A binder for CutR, a bacterial microcompartment shell protein, had to fit helices against a site formed largely of strands, where aliphatic and aromatic side chains lay among hydroxyl, amide and carboxylate groups. The chemical problem was to cover the nonpolar surface without leaving the polar groups stripped of water and short of partners. All structures and changes in binding described here came from computation, not from experiment.

The target sequence was: MIEELGKIDRIIQESVPGKQITLAHVIAAPIEAVYECLGVDHEGAIGVVSLTPNETAIIAADIAGKAANIDICFVDRFTGSVMFSGDIQSVETSLEDILEYFKNSLGFSTVPLTKS

The starting design, a minibinder of 66 residues, was: SNEENEKIIAALEQIAQTLRELIEEEERELAEAPDDERKRRRLRHAIRALRSMLARIEYMIARRRQ

Predicted complex (target, then binder):
């Protein structure tokens, strides 16, 4: 039993890239109805980030909400993903703050912010 | 109303399509990086996360269609 739990933990660790922001992206200018569907008040952009270990998505969401005026759409600690909305400058600020904190304070590898 | 519901579904389909395009871009980049295992692992994790986000959006669409 204990050996099986250790094996499961090792398999999980081997399937992920380690401490890394694996995606940071802005979806610019979505149509207005998207925000209503996501249950948020802000228009302009949607930010998405993915990271590992997957549980650190909770930290990324906290940083995003504190860095700028944005609304969290969802946080998924099982896939390491966060989606949030706001005006484009706020979304960019939140993503940049996530990247900076994870890189400089937590020692994560990061990727450039991309936009589409 | 039924018209409002159709507009919401259309909006969610737009987000779903953007996520599909991102997945395709990441998959293309993965295919072009055969010797960079660190980059390949990053891309695979990002693709999995994008697919999970897409699945959630598709679930919202399915619920609204009943």
């Amino acid at each position: 039993m204990i050996e099986e739990l250790g094996k499961i933990d090792r398999i999980i660790q081997e399937s992920v890239p380690g401490k890394q922001i694996t995606l940071a992206h802005v979806i610019a200018a979505p149509i207005e109805a998207v925000y209503e569907c996501l249950g948020v008040d802000h228009e302009g952009a949607i930010g998405v980030v993915s990271l590992t270990p997957n549980e650190t998505a909770i930290i990324a969401a906290d940083i995003a909400g504190k860095a700028a005026n944005i609304d969290i759409c969802f946080v998924d600690r099982f896939t390491g993903s966060v989606m949030f909305s706001g005006d484009i400058q706020s979304v960019e600020t939140s993503l940049e703050d996530i990247l900076e904190y994870f890189k400089n304070s937590l020692g994560f590898s990061t990727v450039p912010l991309t936009k589409s | 109303s039924n018209e409002e519901n159709e507009k919401i579904i259309a909006a969610l389909e737009q987000i779903a399509q953007t996520l599909r395009e991102l997945i395709e871009e990441e998959e293309r980049e993965l295919a072009e990086a055969p010797d960079d295992e660190r980059k390949r692992r990053r891309l695979r994790h990002a693709i999995r996360a994008l697919r999970s986000m897409l699945a959630r959006i598709e679930y919202m669409i399915a619920r609204r269609r009943q």

On the binder's first helix, I8, A11, L12 and I15 covered a patch formed by target I31, A33, V34, C37 and I46, while binder T18 and L22 met target I27 and H25. The second helix contributed residues from R41 to R56, reaching from target P17 and T22 across to F74 and D76. Every mutation was in the binder, and each mutant was compared with its parent, the best design up to that point.

With A11->L, the modelled interaction became much weaker. The alanine, on the first helix, had rested against target I31, A33 and V34, whereas the mutant could not be placed reliably on the target. A branched side chain probably needed more room than this close approach allowed.

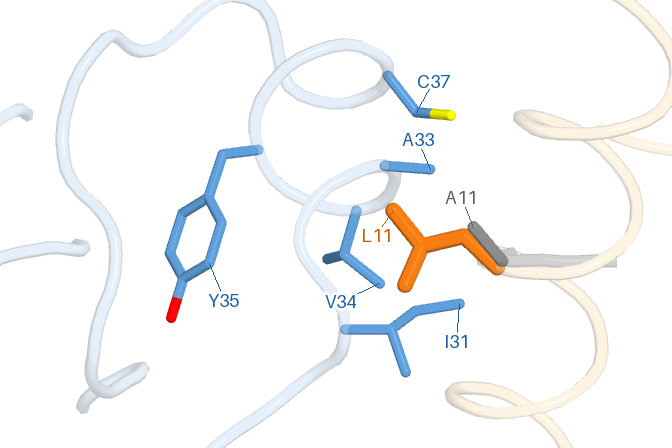
A11->L overlaid on the parent's pose, with the old side chain in gray, the new one in orange and target I31, A33, V34 and C37 in blue. Each close-up shows one of several predicted models, with close polar atoms joined by dashes; the discussion ignores those that don't recur across predictions.

A49->F, on the second helix, came out far behind in the prediction. The alanine had only grazed target S50, T79 and S81, and no dependable binding mode emerged with phenylalanine. Sparse contact apparently did not signify a cavity able to hold a ring.

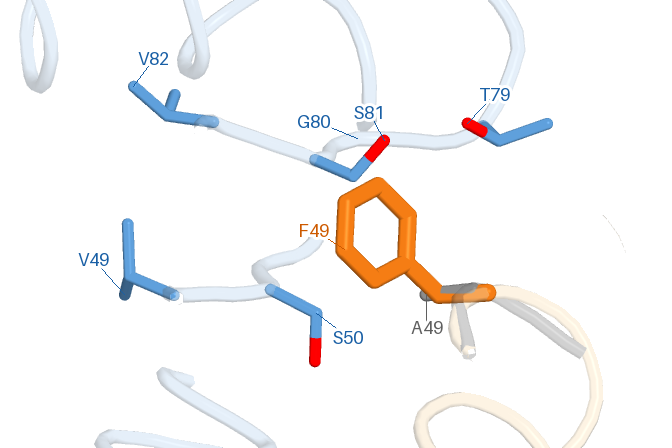
A49->F overlaid on the parent's pose, beside target S50, T79, G80 and S81.

A11->G greatly improved predicted binding, and this mutant became the parent. Glycine retained only light contact with target I31 and V34, while binder I8 gained contact with target A33. Removing the methyl group may have let the helix settle more favorably, a reading consistent with the result for leucine.

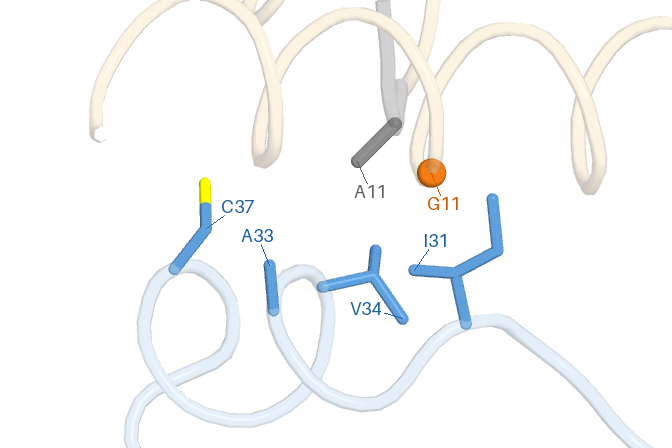
A11->G with target I31, A33, V34 and C37.

Predicted binding was sharply reduced by L22->A + R56->A. In the parent, L22 on the first helix lay against target H25, and R56 on the second lay against target F74 and formed a salt bridge with D76. The mutant had no well-defined pose, presumably because alanine could not reach these partners, although the two losses could not be separated.

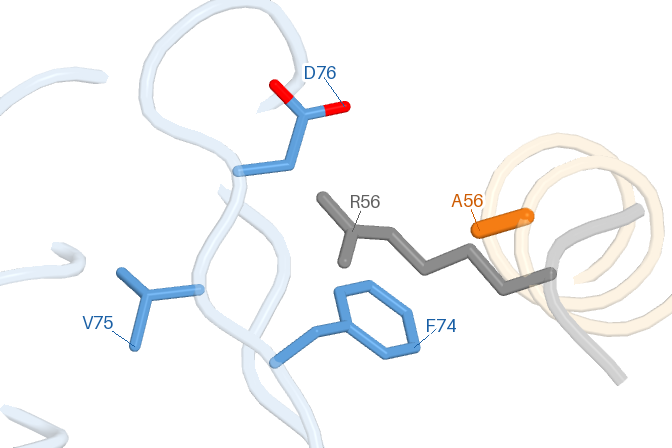
R56->A with target F74, V75 and D76.

The mutant I8->Y + R42->H fell far behind its parent in the prediction. Binder I8 had contacted target A33 and C37, and binder R42 had contacted target T22 and V111; afterwards, the placement of the whole binder was uncertain. Either rigid ring might have fitted poorly where an aliphatic chain had lain.

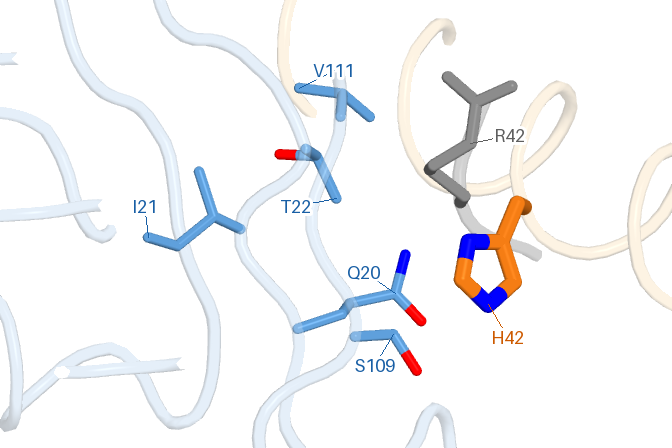
R42->H with target Q20, T22 and V111.

A46->V + R48->N, both on the second helix, weakened the modelled interaction considerably. Valine kept the alanine's contact with target T22 and added L23, while position 48 traded a glancing contact with target N54 for one with T79. Binder L19 gained target I27, but binder R42 lost target V111 and R56 lost its salt bridge. This suggested a shift in seating that the added contacts did not repay, with neither mutation isolated as the cause.

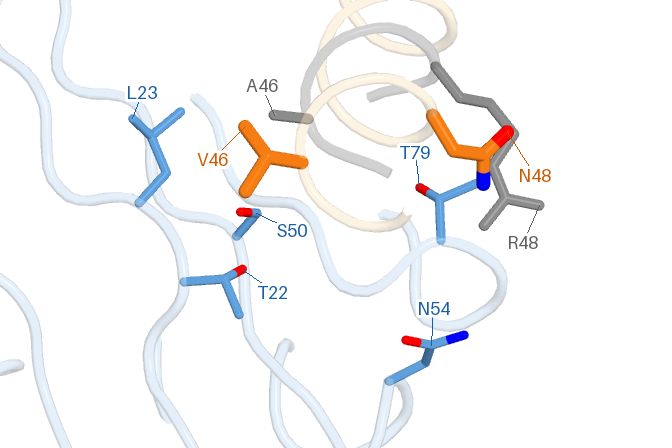
A46->V + R48->N with target T22, L23, N54 and T79.

T18->V + R56->F came out ahead in the prediction, and both mutations joined G11 in the new parent. Valine met target I27 as threonine had, but with a methyl in place of the hydroxyl. Phenylalanine gave up the salt bridge to target D76 and lay against C73 as well as F74. New hydrogen bonds linked the backbone of binder A49 to target S81, and binder S52 to target T79. Better matching of nonpolar surfaces was a plausible explanation, though the share of each mutation remained unknown.

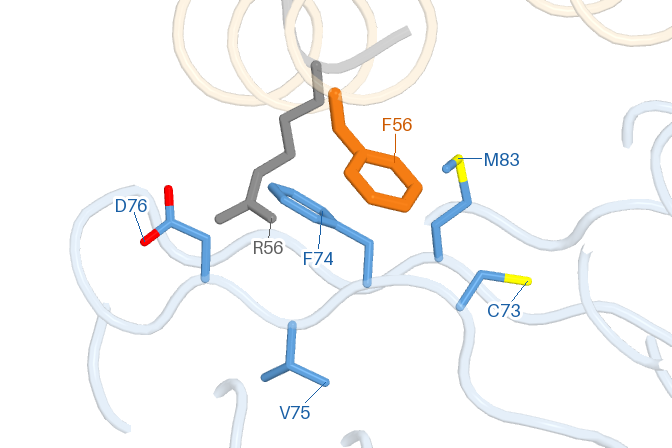
R56->F with target C73, F74, D76 and M83.

After L50->A, predicted binding was greatly reduced. This leucine on the second helix had covered target L23, and shortening it left no credible bound arrangement. As the only change, it pointed to that leucine pairing as an important hydrophobic anchor, although a role in supporting the binder's own fold was also possible.

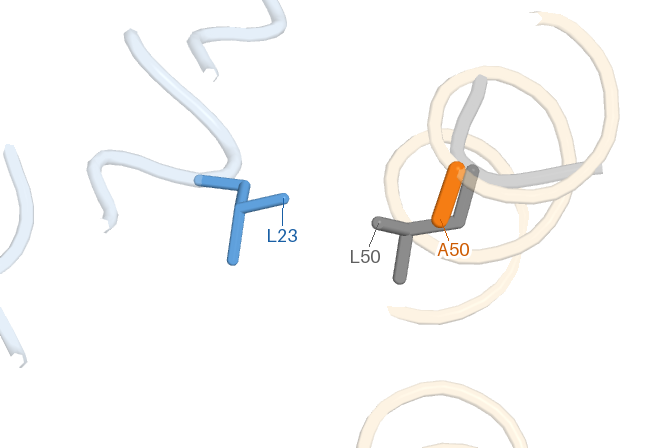
L50->A overlaid on the parent's pose, beside target L23.

K7->E left predicted binding essentially unchanged, and the parent was retained. Near the start of the first helix, lysine had brushed target E32, whereas glutamate brushed I31. Tolerance of a charge reversal suggested a peripheral, largely solvated position.

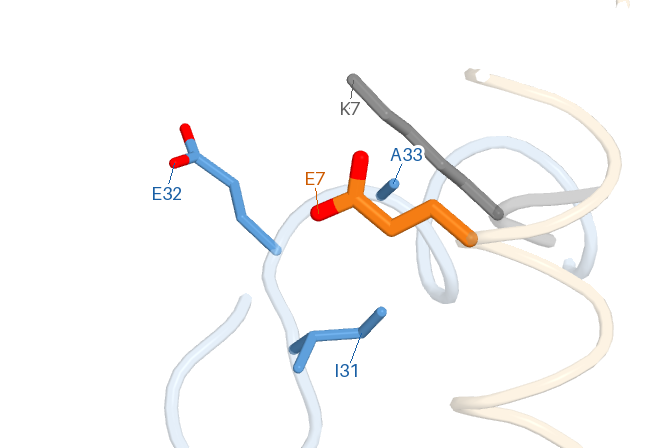
K7->E with target I31, E32 and A33.

The mutant R41->V finished about level with the parent in the prediction and was not carried forward. Arginine, on the second helix, had no persistent partner, while valine lay against target P17. This extra nonpolar contact at the rim seemed to be worth little.

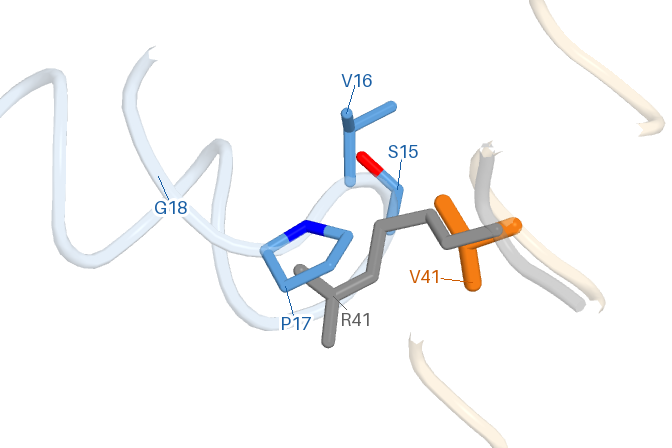
R41->V with target V16, P17 and G18.

A46->I made the modelled interaction far weaker. Isoleucine still touched target T22, as alanine had, but binder R42 lost its packing against target V111 and binder H45 its packing against T22. The larger side chain probably propped the helix away from the surface at its neighbors' expense.

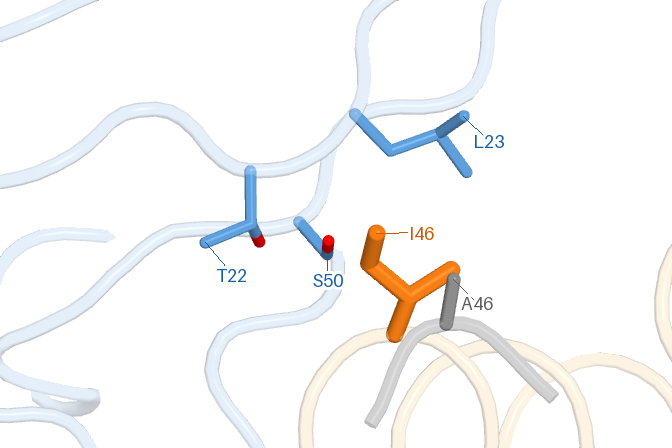
A46->I with target T22, L23 and S50.

With K7->E + E29->L, predicted binding stayed about the same, so the parent stood. Position 7 again exchanged a marginal contact with target E32 for one with I31. Position 29, farther along the first helix, made no lasting contact as either glutamate or leucine, so the added hydrophobic group apparently had no target surface to cover.

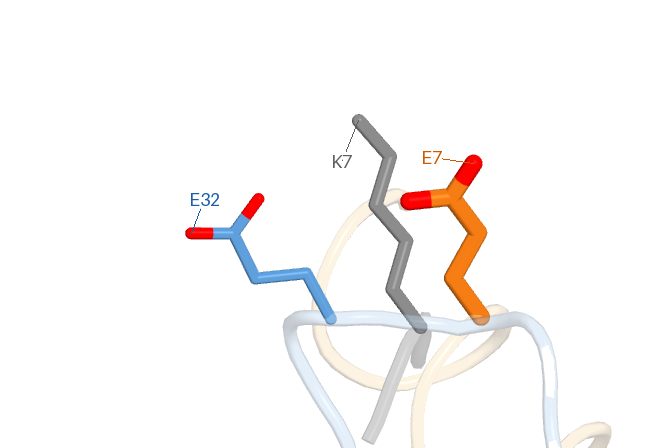
K7->E with target E32.

The reversion G11->A came out behind in the prediction. Glycine had skimmed target I31, whereas alanine skimmed P30; binder L19 gained contact with target I27, and binder S52 lost its hydrogen bond to target T79. A single methyl group on the first helix thus appeared to affect how the second sat, reinforcing the case for glycine.

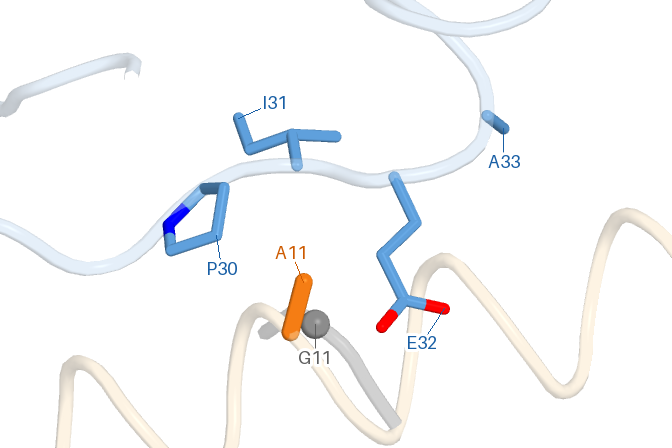
G11->A with target P30, I31, E32 and A33.

Q14->R + H45->Y produced a large drop in predicted binding. On the first helix, arginine lost the faint contacts of glutamine with target P30 and I31. On the second, histidine had hydrogen-bonded to target T22 and N54 and to the backbone of L51 and T79, while fitting against T22, S50, L51 and T52. Tyrosine kept only packing against T22 and T52. Its larger ring lacks histidine's donor and acceptor nitrogens, making the lost network the likelier cause, although this mutation was not tested alone.

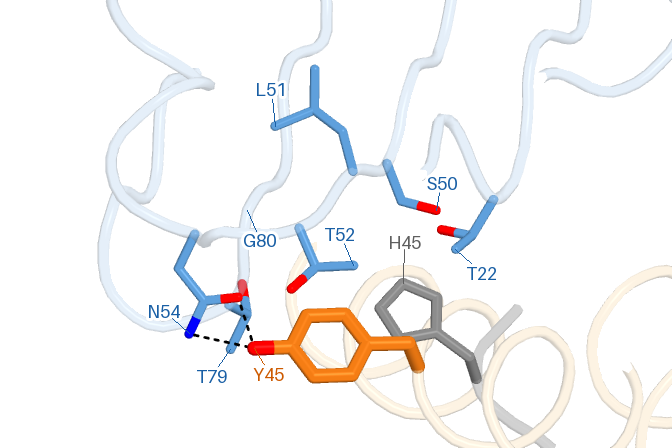
H45->Y with target T22, S50, L51, T52, N54 and T79.

The modelled interaction was much weaker for K7->E + L19->K. In the parent, these residues of the first helix had only light contact with target E32 and I27, respectively, yet the mutant adopted no convincing pose. Because K7->E alone had been neutral, L19->K was the probable cause, perhaps by putting a charge where nonpolar surfaces met.

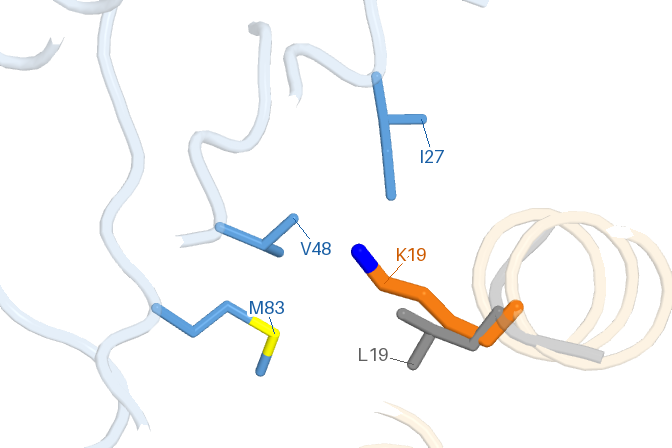
L19->K overlaid on the parent's pose, beside target I27, V48 and M83.

A46->Q trailed the parent by a wide margin in the prediction. Glutamine preserved the contact with target T22 and added a hydrogen bond to its backbone, but binder R42 again lost target V111. That loss accompanied valine, isoleucine and glutamine alike, implying that size mattered more than polarity at binder position 46.

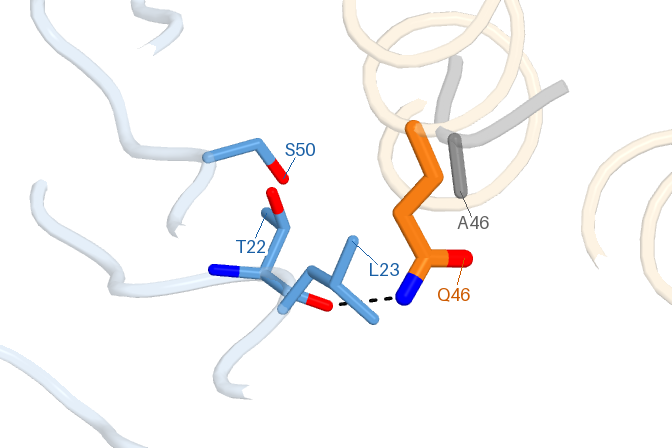
A46->Q with target T22, L23 and S50.

For V18->F + L50->R, predicted binding fell steeply. Valine and leucine had lain against target I27 and L23, respectively, and the mutant could not be positioned with confidence. The ring may have crowded the first contact, or the charge may have spoiled the second. The earlier sensitivity of binder L50 fitted the latter reading without excluding the former.

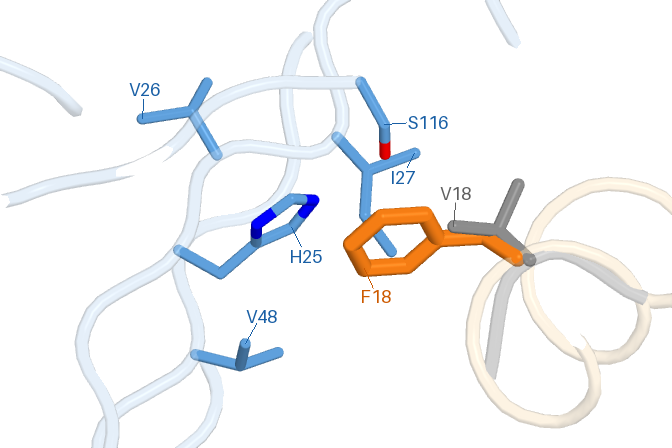
V18->F overlaid on the parent's pose, beside target H25, I27 and V48.

The best design overall carried A11->G + T18->V + R56->F. It came out far ahead of the starting design in the prediction, and its interface was modelled with confidence.

Its sequence was: SNEENEKIIAGLEQIAQVLRELIEEEERELAEAPDDERKRRRLRHAIRALRSMLAFIEYMIARRRQ

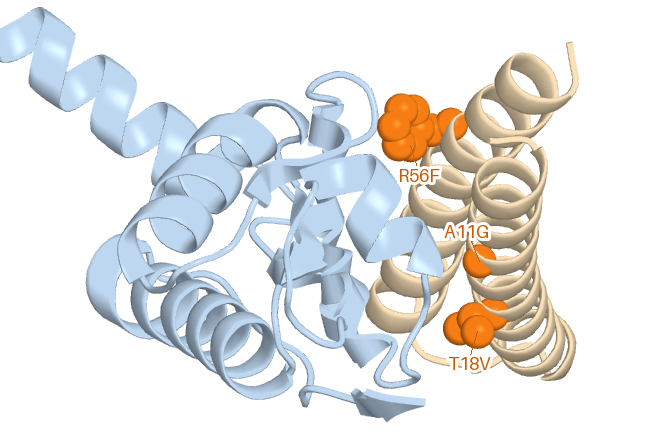
The final complex, with the target in pale blue, the binder in pale orange and the side chains that differ from the start as orange spheres.

Taken together, the predictions favored a binder that lay close to CutR, with nonpolar contacts flanking a precise polar network. Binder I15, V18 and L22 supplied aliphatic surface for target I31, I46, I27 and H25. Binder L50 covered target L23, and binder M53, F56 and I57 covered the patch around target V48, C73, F74 and M83, with V18 and F56 supported only as a pair. The polar network centered on histidine at binder position 45, accompanied by the hydroxyl of binder S52 at target D76 and T79 and the backbone of binder A49 at target S81, while binder R42 lay along target T22 and V111.

Where the helices approached the target most closely, the predictions favored small residues: glycine at binder position 11 and alanine at 46 and 49. They disfavored enlarging these residues or shortening L50 and, on the less direct evidence of double mutants, replacing H45 with tyrosine or introducing charge at 19 or 50. The changes tried at peripheral positions 7, 29 and 41 made little difference, and an added contact was a poor guide to predicted binding when it displaced those around it.